# Nanobody edits against an AraC-type arabinose-binding domain

The target is an AraC-type arabinose-binding/dimerisation domain-containing protein from Xanthomonadaceae.

Target sequence: MKTRLSLLLAALAATTLVPAAAHEPPATSAPAPRLADLAPPADGASERKVTPIGQYGATRVMQLQLKAGTTMPAHAAPERVLVVVLAGRGSFGFGTEQVPLHGRQVLHMAPGEEHSVNAETDLDLLLVRIDEATSD

Starting nanobody, numbered sequentially: EVQLVESGGGVVQPGGSLRLSCVASKILRQSGSMAWYRQTPGNQRDWLAAIGVTGRTVYADSVKGRFTVSRDNAKNTVYLQMNSLRPEDTALYYCYDHWEPYWGQGTLVTVSS

Predicted complex (target, then binder):
Amino acid sequence: MKTRLSLLLAALAATTLVPAAAHEPPATSAPAPRLADLAPPADGASERKVTPIGQYGATRVMQLQLKAGTTMPAHAAPERVLVVVLAGRGSFGFGTEQVPLHGRQVLHMAPGEEHSVNAETDLDLLLVRIDEATSD
Amino acid sequence: EVQLVESGGGVVQPGGSLRLSCVASKILRQSGSMAWYRQTPGNQRDWLAAIGVTGRTVYADSVKGRFTVSRDNAKNTVYLQMNSLRPEDTALYYCYDHWEPYWGQGTLVTVSS
Repeated sequence: MKTRLSLLLAALAATTLVPAAAHEPPATSAPAPRLADLAPPADGASERKVTPIGQYGATRVMQLQLKAGTTMPAHAAPERVLVVVLAGRGSFGFGTEQVPLHGRQVLHMAPGEEHSVNAETDLDLLLVRIDEATSD
Repeated sequence: EVQLVESGGGVVQPGGSLRLSCVASKILRQSGSMAWYRQTPGNQRDWLAAIGVTGRTVYADSVKGRFTVSRDNAKNTVYLQMNSLRPEDTALYYCYDHWEPYWGQGTLVTVSS
């Protein structure tokens, strides 16, 4: 293609070079940002809102916002989890033990530790999930 | 957007086995842990098992030793192998994505003599 029209089509074919976006996977998960803003306080429309923050190797950071009165029944994660309480009050249950939470705390859960969650107020949590290798 | 499709449910006799599958969209490689839950009418969903990206697994006491969770990241699929099935295992079974929370439609397991 050696005509002036081919050069104009090559300027428009810069639009075909733009389809590099068509070869990139959609950004459906958070990248690994050096700095990220957390989600603002939830508007109360959902009982539970999860916002991906970043994926740093085997560590995933997400924000969990629970509307007042929300409960999460007992479950466990395969990851080690650090729970940073950003705002609000609630509790985590571990069997018969209830651990009350308020802002400015960090709660640790080992892999496989069954827990439940109760939000007394709107509860804003940052979860740091560390996927440790299976060579326990 | 993650979409989850469970399959492999059916009717089986007590003591029997079933393998459930959960096929996820293209995002499973990038997702964190995946979990299996079940629900009976009038009750909340019960957590059964979870598997992390590196293959670490955890189980509820009620199914430990009978159920095995595994994943095939190349196929974006998580499996639940259920052995030694009991009538109380009758339920609608769901998979769940912790990174982008989304419930699948579920697959029905019936254990009856």

All structures and rankings here are predictions, with no measured affinity behind them.

## The CDRs facing target P78 and R129

Round 1 combined R29Q, I51F and H98W, and ranked far lower than the start. H98 had hydrogen-bonded to target R129, whereas the larger tryptophan lay against target M72 and H75. The binder shifted, and its S33 and A50 left target P78.

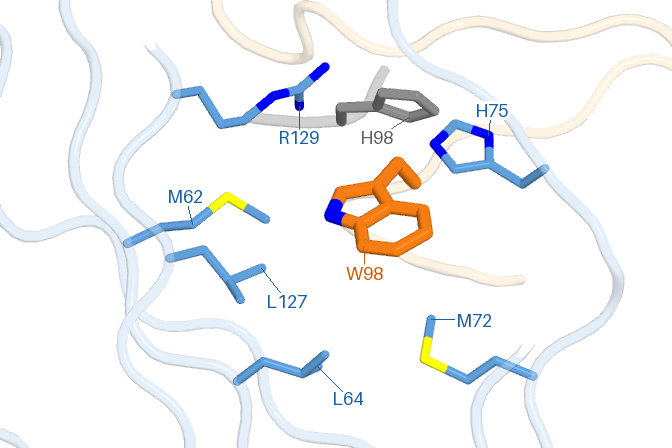
H98W near target M72, H75 and R129, with the old side chain gray, the new one orange and target residues blue. The close-ups each come from a single predicted structure, whose polar contacts are dashed; the discussion ignores those that don't recur across predictions.

Round 2, with I27N, Q30L and S33F, ranked lower. Phenylalanine touched target A77, P78, E79 and R129 but could not replace serine's hydrogen bond to R129. The pose moved and binder H98 lost its own bond to R129, suggesting that added surface did not repay the polar losses.

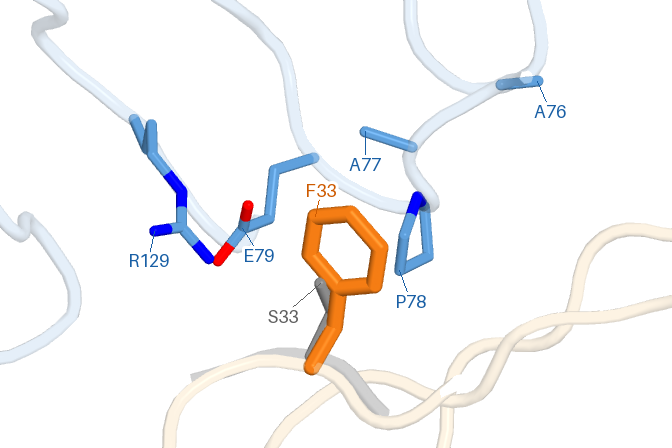
S33F beside target A77, P78, E79 and R129.

Round 3 tried S33I, I51P, V53Q and H98Y, and ranked far lower. No reliable pose emerged, so the cause is uncertain, although the edits replaced both S33 and H98, the binder's hydrogen-bond partners for target R129.

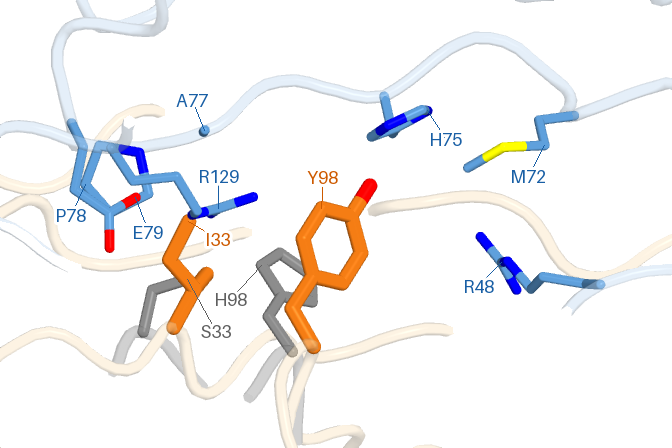
H98Y and S33I laid onto the earlier pose, near target H75, P78 and R129.

Round 4 brought R56T, Y96R and H98L, and ranked about level, leaving the start in place. T56 still touched target P78 but lacked arginine's bond to its backbone. R96 swapped a hydrogen bond to target R48 for a nearby like charge, and L98 traded target R129 for A77. In the shifted pose, binder W99 left target P52 and reached R48, L127 and R129, perhaps compensating.

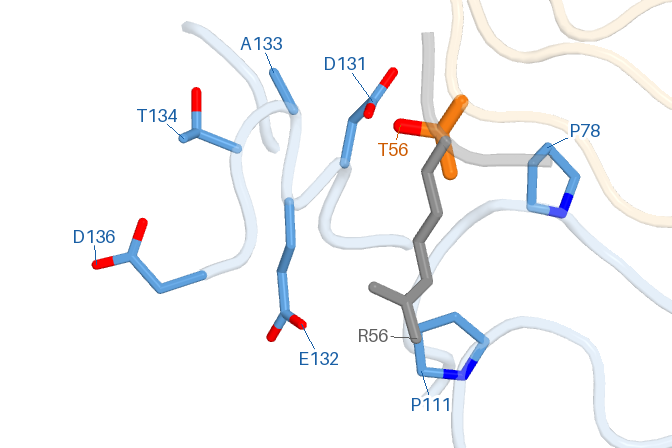
R56T near target P78, P111 and D131.

## CDR1 and CDR2 around target R60 and D131

In round 5, S31P, G32K, I51L and G55N ranked lower. P31 kept the backbone hydrogen bond to target R60, while K32 and N55 found no steady partner. Binder S33 lost contact with target P78, but Q30 and V53 gained contacts, so the drop has no clear explanation.

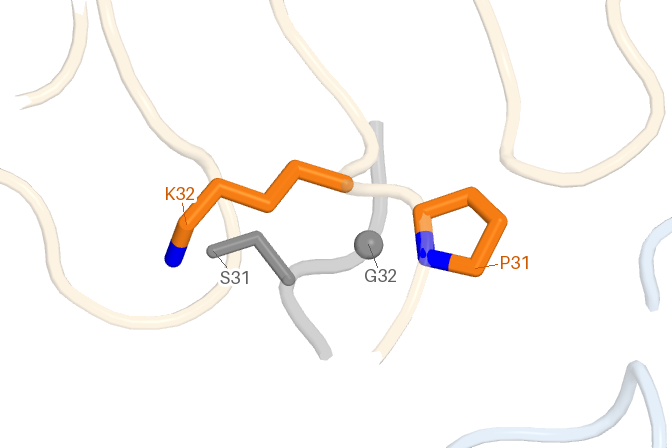
S31P and G32K, with the old binder laid onto the new pose and no target residue close enough to draw.

Round 6 made I51V, T54E, G55S and P101S, and ranked higher, becoming the best design so far. T54 had hydrogen-bonded to target D131 and the backbone of E132, whereas E54 only grazed D131. V51 remained marginal, S55 stayed off the target, and S101 kept proline's contact with target V50. Binder R56 gained target T134. These contacts do not explain the rise, but they suggest that threonine's bonds were dispensable. All four edits were carried forward.

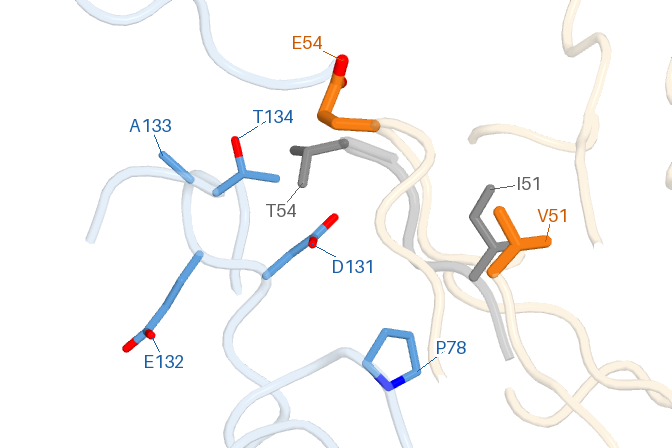
T54E and I51V near target P78, D131 and E132.

Round 7 added R29P, Q30M, S33R and A50I, and ranked far lower than the best design so far, with no dependable pose. In that best design, binder R29 made a backbone hydrogen bond to target R60, S33 bonded to target E79 and R129, and A50 rested against target P78. Larger side chains at 33 and 50 may have crowded this patch.

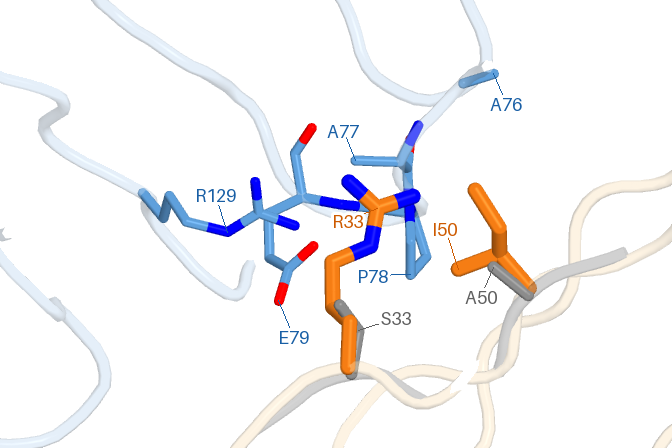
S33R and A50I laid onto the earlier pose, near target P78, E79 and R129.

Round 8, with S31N, G32S, R56Q and H98R, ranked about the same and was not kept. N31 turned a glancing contact into hydrogen bonds with target Q55 and R60. Q56 stayed against target P78 and bonded to D131. R98 formed a salt bridge with target E79 but brought positive charge near R129. Meanwhile, binder R29 and S33 lost their backbone bonds, and S33 left target P78, so gains and losses may have cancelled.

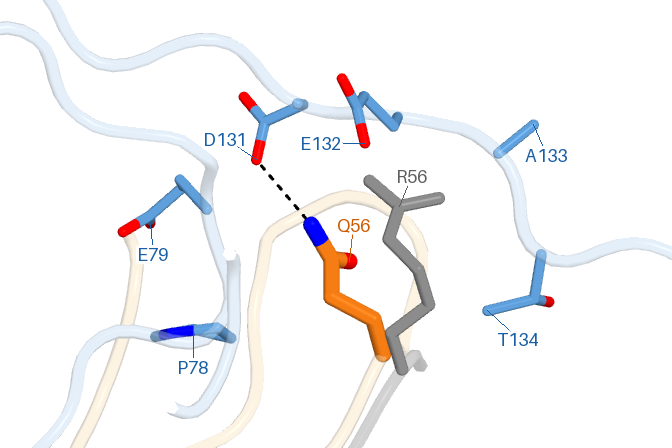
R56Q near target P78, D131 and T134.

Round 9 tested Q30D, G52L and Y59F, which ranked far lower and gave no trustworthy pose. The original residues had only brushed the target. G52 lay near target P78, however, and leucine may not have fitted there or suited the loop's backbone.

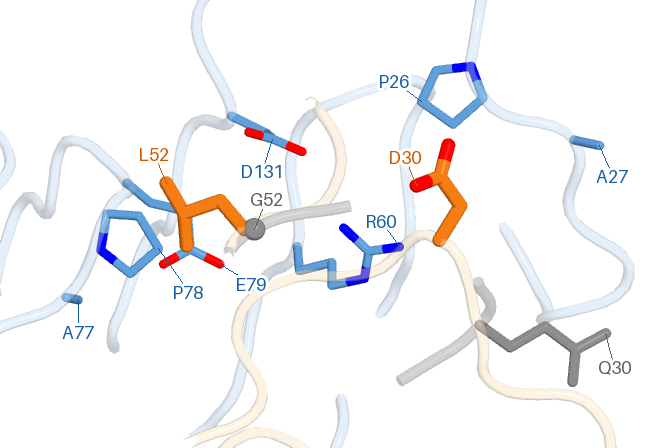
Q30D and G52L laid onto the earlier pose, near target R60, P78 and E79.

R29S, G52F, V53S and R56T followed in round 10 and ranked far lower, again without a reliable pose. R56, which had touched target P78 and T134, was shortened, but round 4 had tolerated that edit in another combination. Bulk at binder position 52 is a plausible, though unisolated, cause.

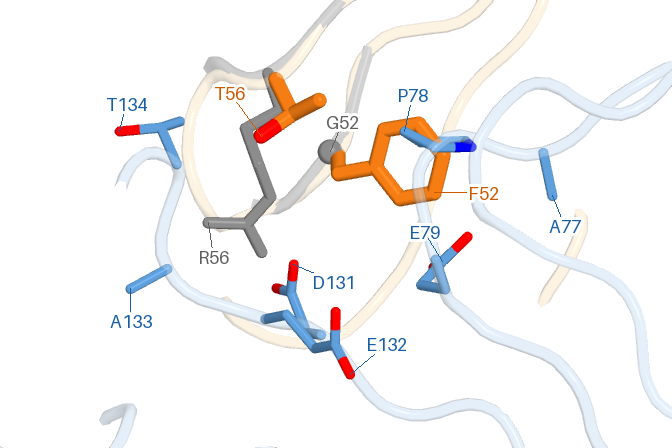
R56T and G52F laid onto the earlier pose, near target P78, D131 and T134.

## CDR3 at target R48 and the CDRs around P78

Round 11 combined Q30H, S31Q, R56N and Y96I, and ranked lower. H30 and Q31 remained peripheral, and I96 lost tyrosine's faint contact with target R48. N56 bonded to the backbone of target P78 and touched A133 instead of T134. The pose shift probably cost more than that gained: binder S33 lost its backbone bond to target E79, and S101 left target V50.

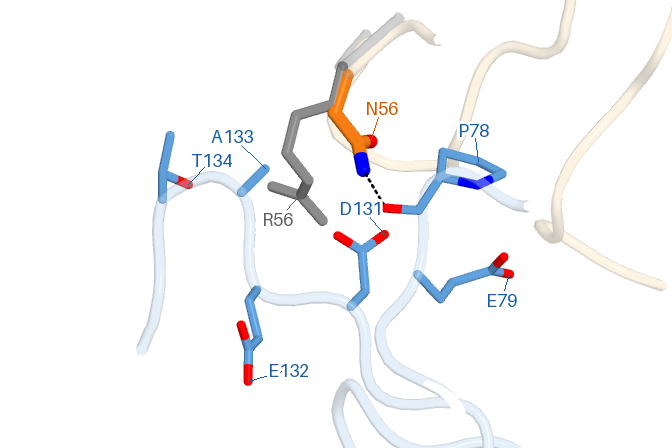
R56N near target P78, A133 and T134.

With Y96F, E100D and S101N, round 12 ranked higher and became the best design so far. F96 lay against target R48, which tyrosine had only skimmed. N101 added a hydrogen bond to R48 while keeping contact with target V50, and position 100 stayed off the target. An aromatic ring and an amide both suit arginine, so either or both may have helped. All three edits were kept.

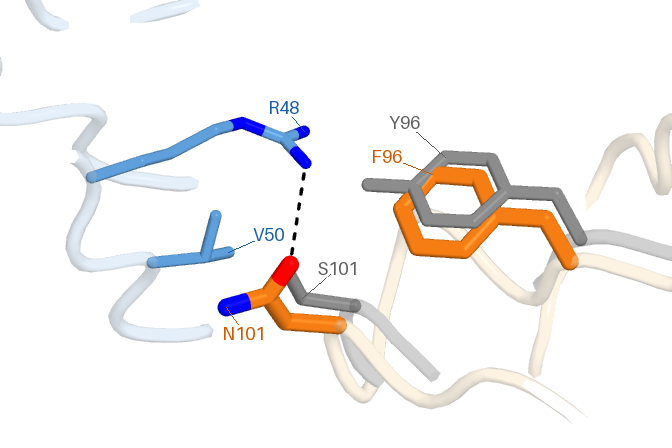
S101N and Y96F beside target R48 and V50.

Round 13 introduced S33D, A50M, E54D and Y59S, and ranked far lower. D33 formed a salt bridge with target R129 but gave up serine's contacts with P78 and E79. M50 reached target H75, while D54 and S59 touched nothing steadily. The binder shifted and its F96 left target R48, so the salt bridge apparently could not offset the wider disruption.

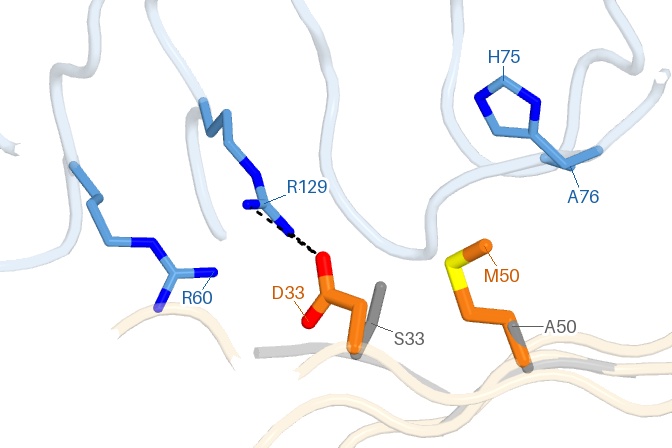
S33D and A50M near target H75, A76 and R129, with the old binder laid onto the new pose.

Round 14 paired S33F and Y59N with F96D and N101K, and ranked far lower. F33 touched target A77 and R129 without serine's hydrogen bonds. D96 left target R48 for a salt bridge with K2, and K101 replaced a hydrogen bond to R48 with a probably repulsive charge. As the pose moved, binder W99 lost target G54 and R60.

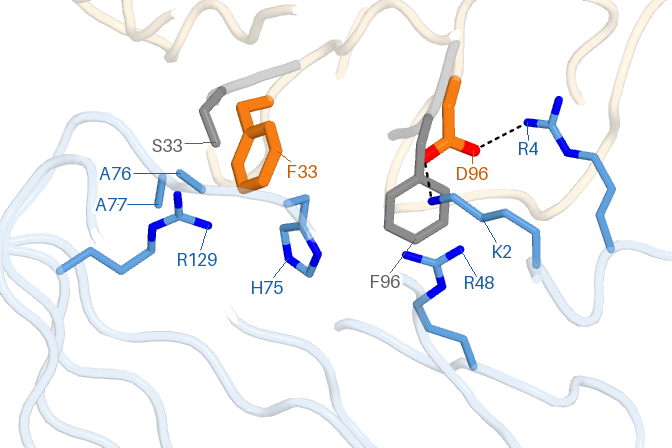
S33F and F96D near target K2, R48, A77 and R129.

Round 15 tried R29E, S31R, S33Q and F96Y, which ranked far lower. E29 lost the backbone bond to target R60, R31 found no partner, and Q33 made only fleeting contacts in place of serine's bonds. Y96 hydrogen-bonded to target R48 and touched P73, but in the shifted pose binder W99 left target P52, G54 and R60.

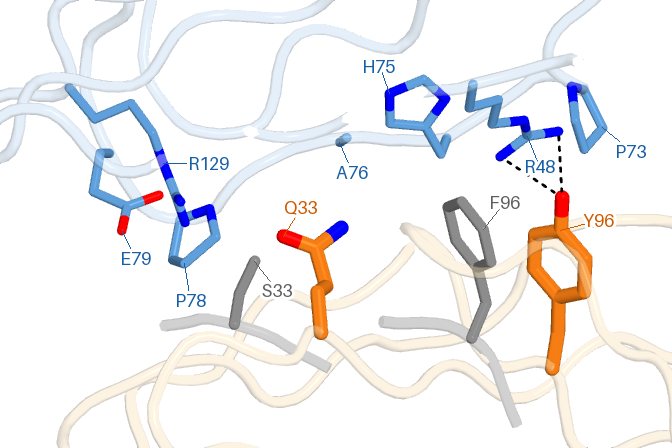
S33Q and F96Y near target R48, P73, P78 and R129.

## The whole interface

The round 12 design was the best overall. It ranked higher than the start, had a confidently predicted interface, and carried I51V, T54E, G55S, Y96F, E100D and P101N.

Final nanobody: EVQLVESGGGVVQPGGSLRLSCVASKILRQSGSMAWYRQTPGNQRDWLAAVGVESRTVYADSVKGRFTVSRDNAKNTVYLQMNSLRPEDTALYYCFDHWDNYWGQGTLVTVSS

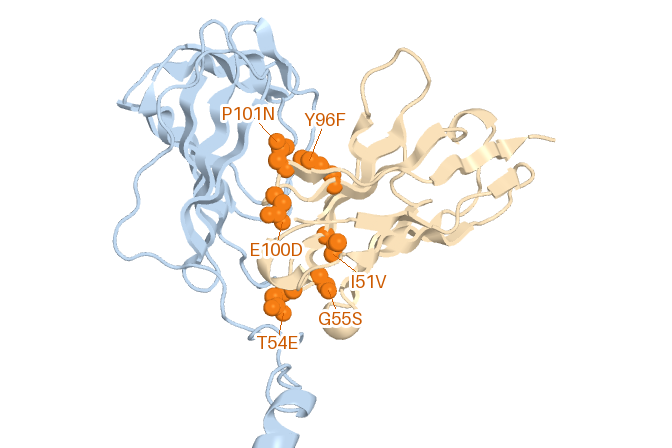
The final complex, with the target pale blue, the binder pale orange and side chains that differ from the start as orange spheres.

The predictions favor a small hydroxyl side chain at binder position 33, lying against target P78 and hydrogen-bonding to E79 and R129. Every design that replaced S33 ranked lower, though always with other edits present. They also favor an aromatic ring at 96 and a neutral amide at 101, together engaging target R48, with N101 also touching V50.

Binder W99 supplied a broad aromatic contact with target P52, G54 and R60 to M62. W47 lay against target H75, A76 and E114, and the compact, hydrophobic V58 covered target A76 to P78 and G112. These three were never edited, so their importance is inferred from contacts alone. Binder R29 held target R60 through a backbone bond, while R56 touched target P78 and P111 and appeared somewhat replaceable.

The predictions argue against bulk at binder positions 33, 50 and 52, and against large aromatics at 98. Positive charge beside target R48 showed no benefit, and new salt bridges never came with a higher rank. The favored designs preserved the pose and the hydrogen bonds of binder S33.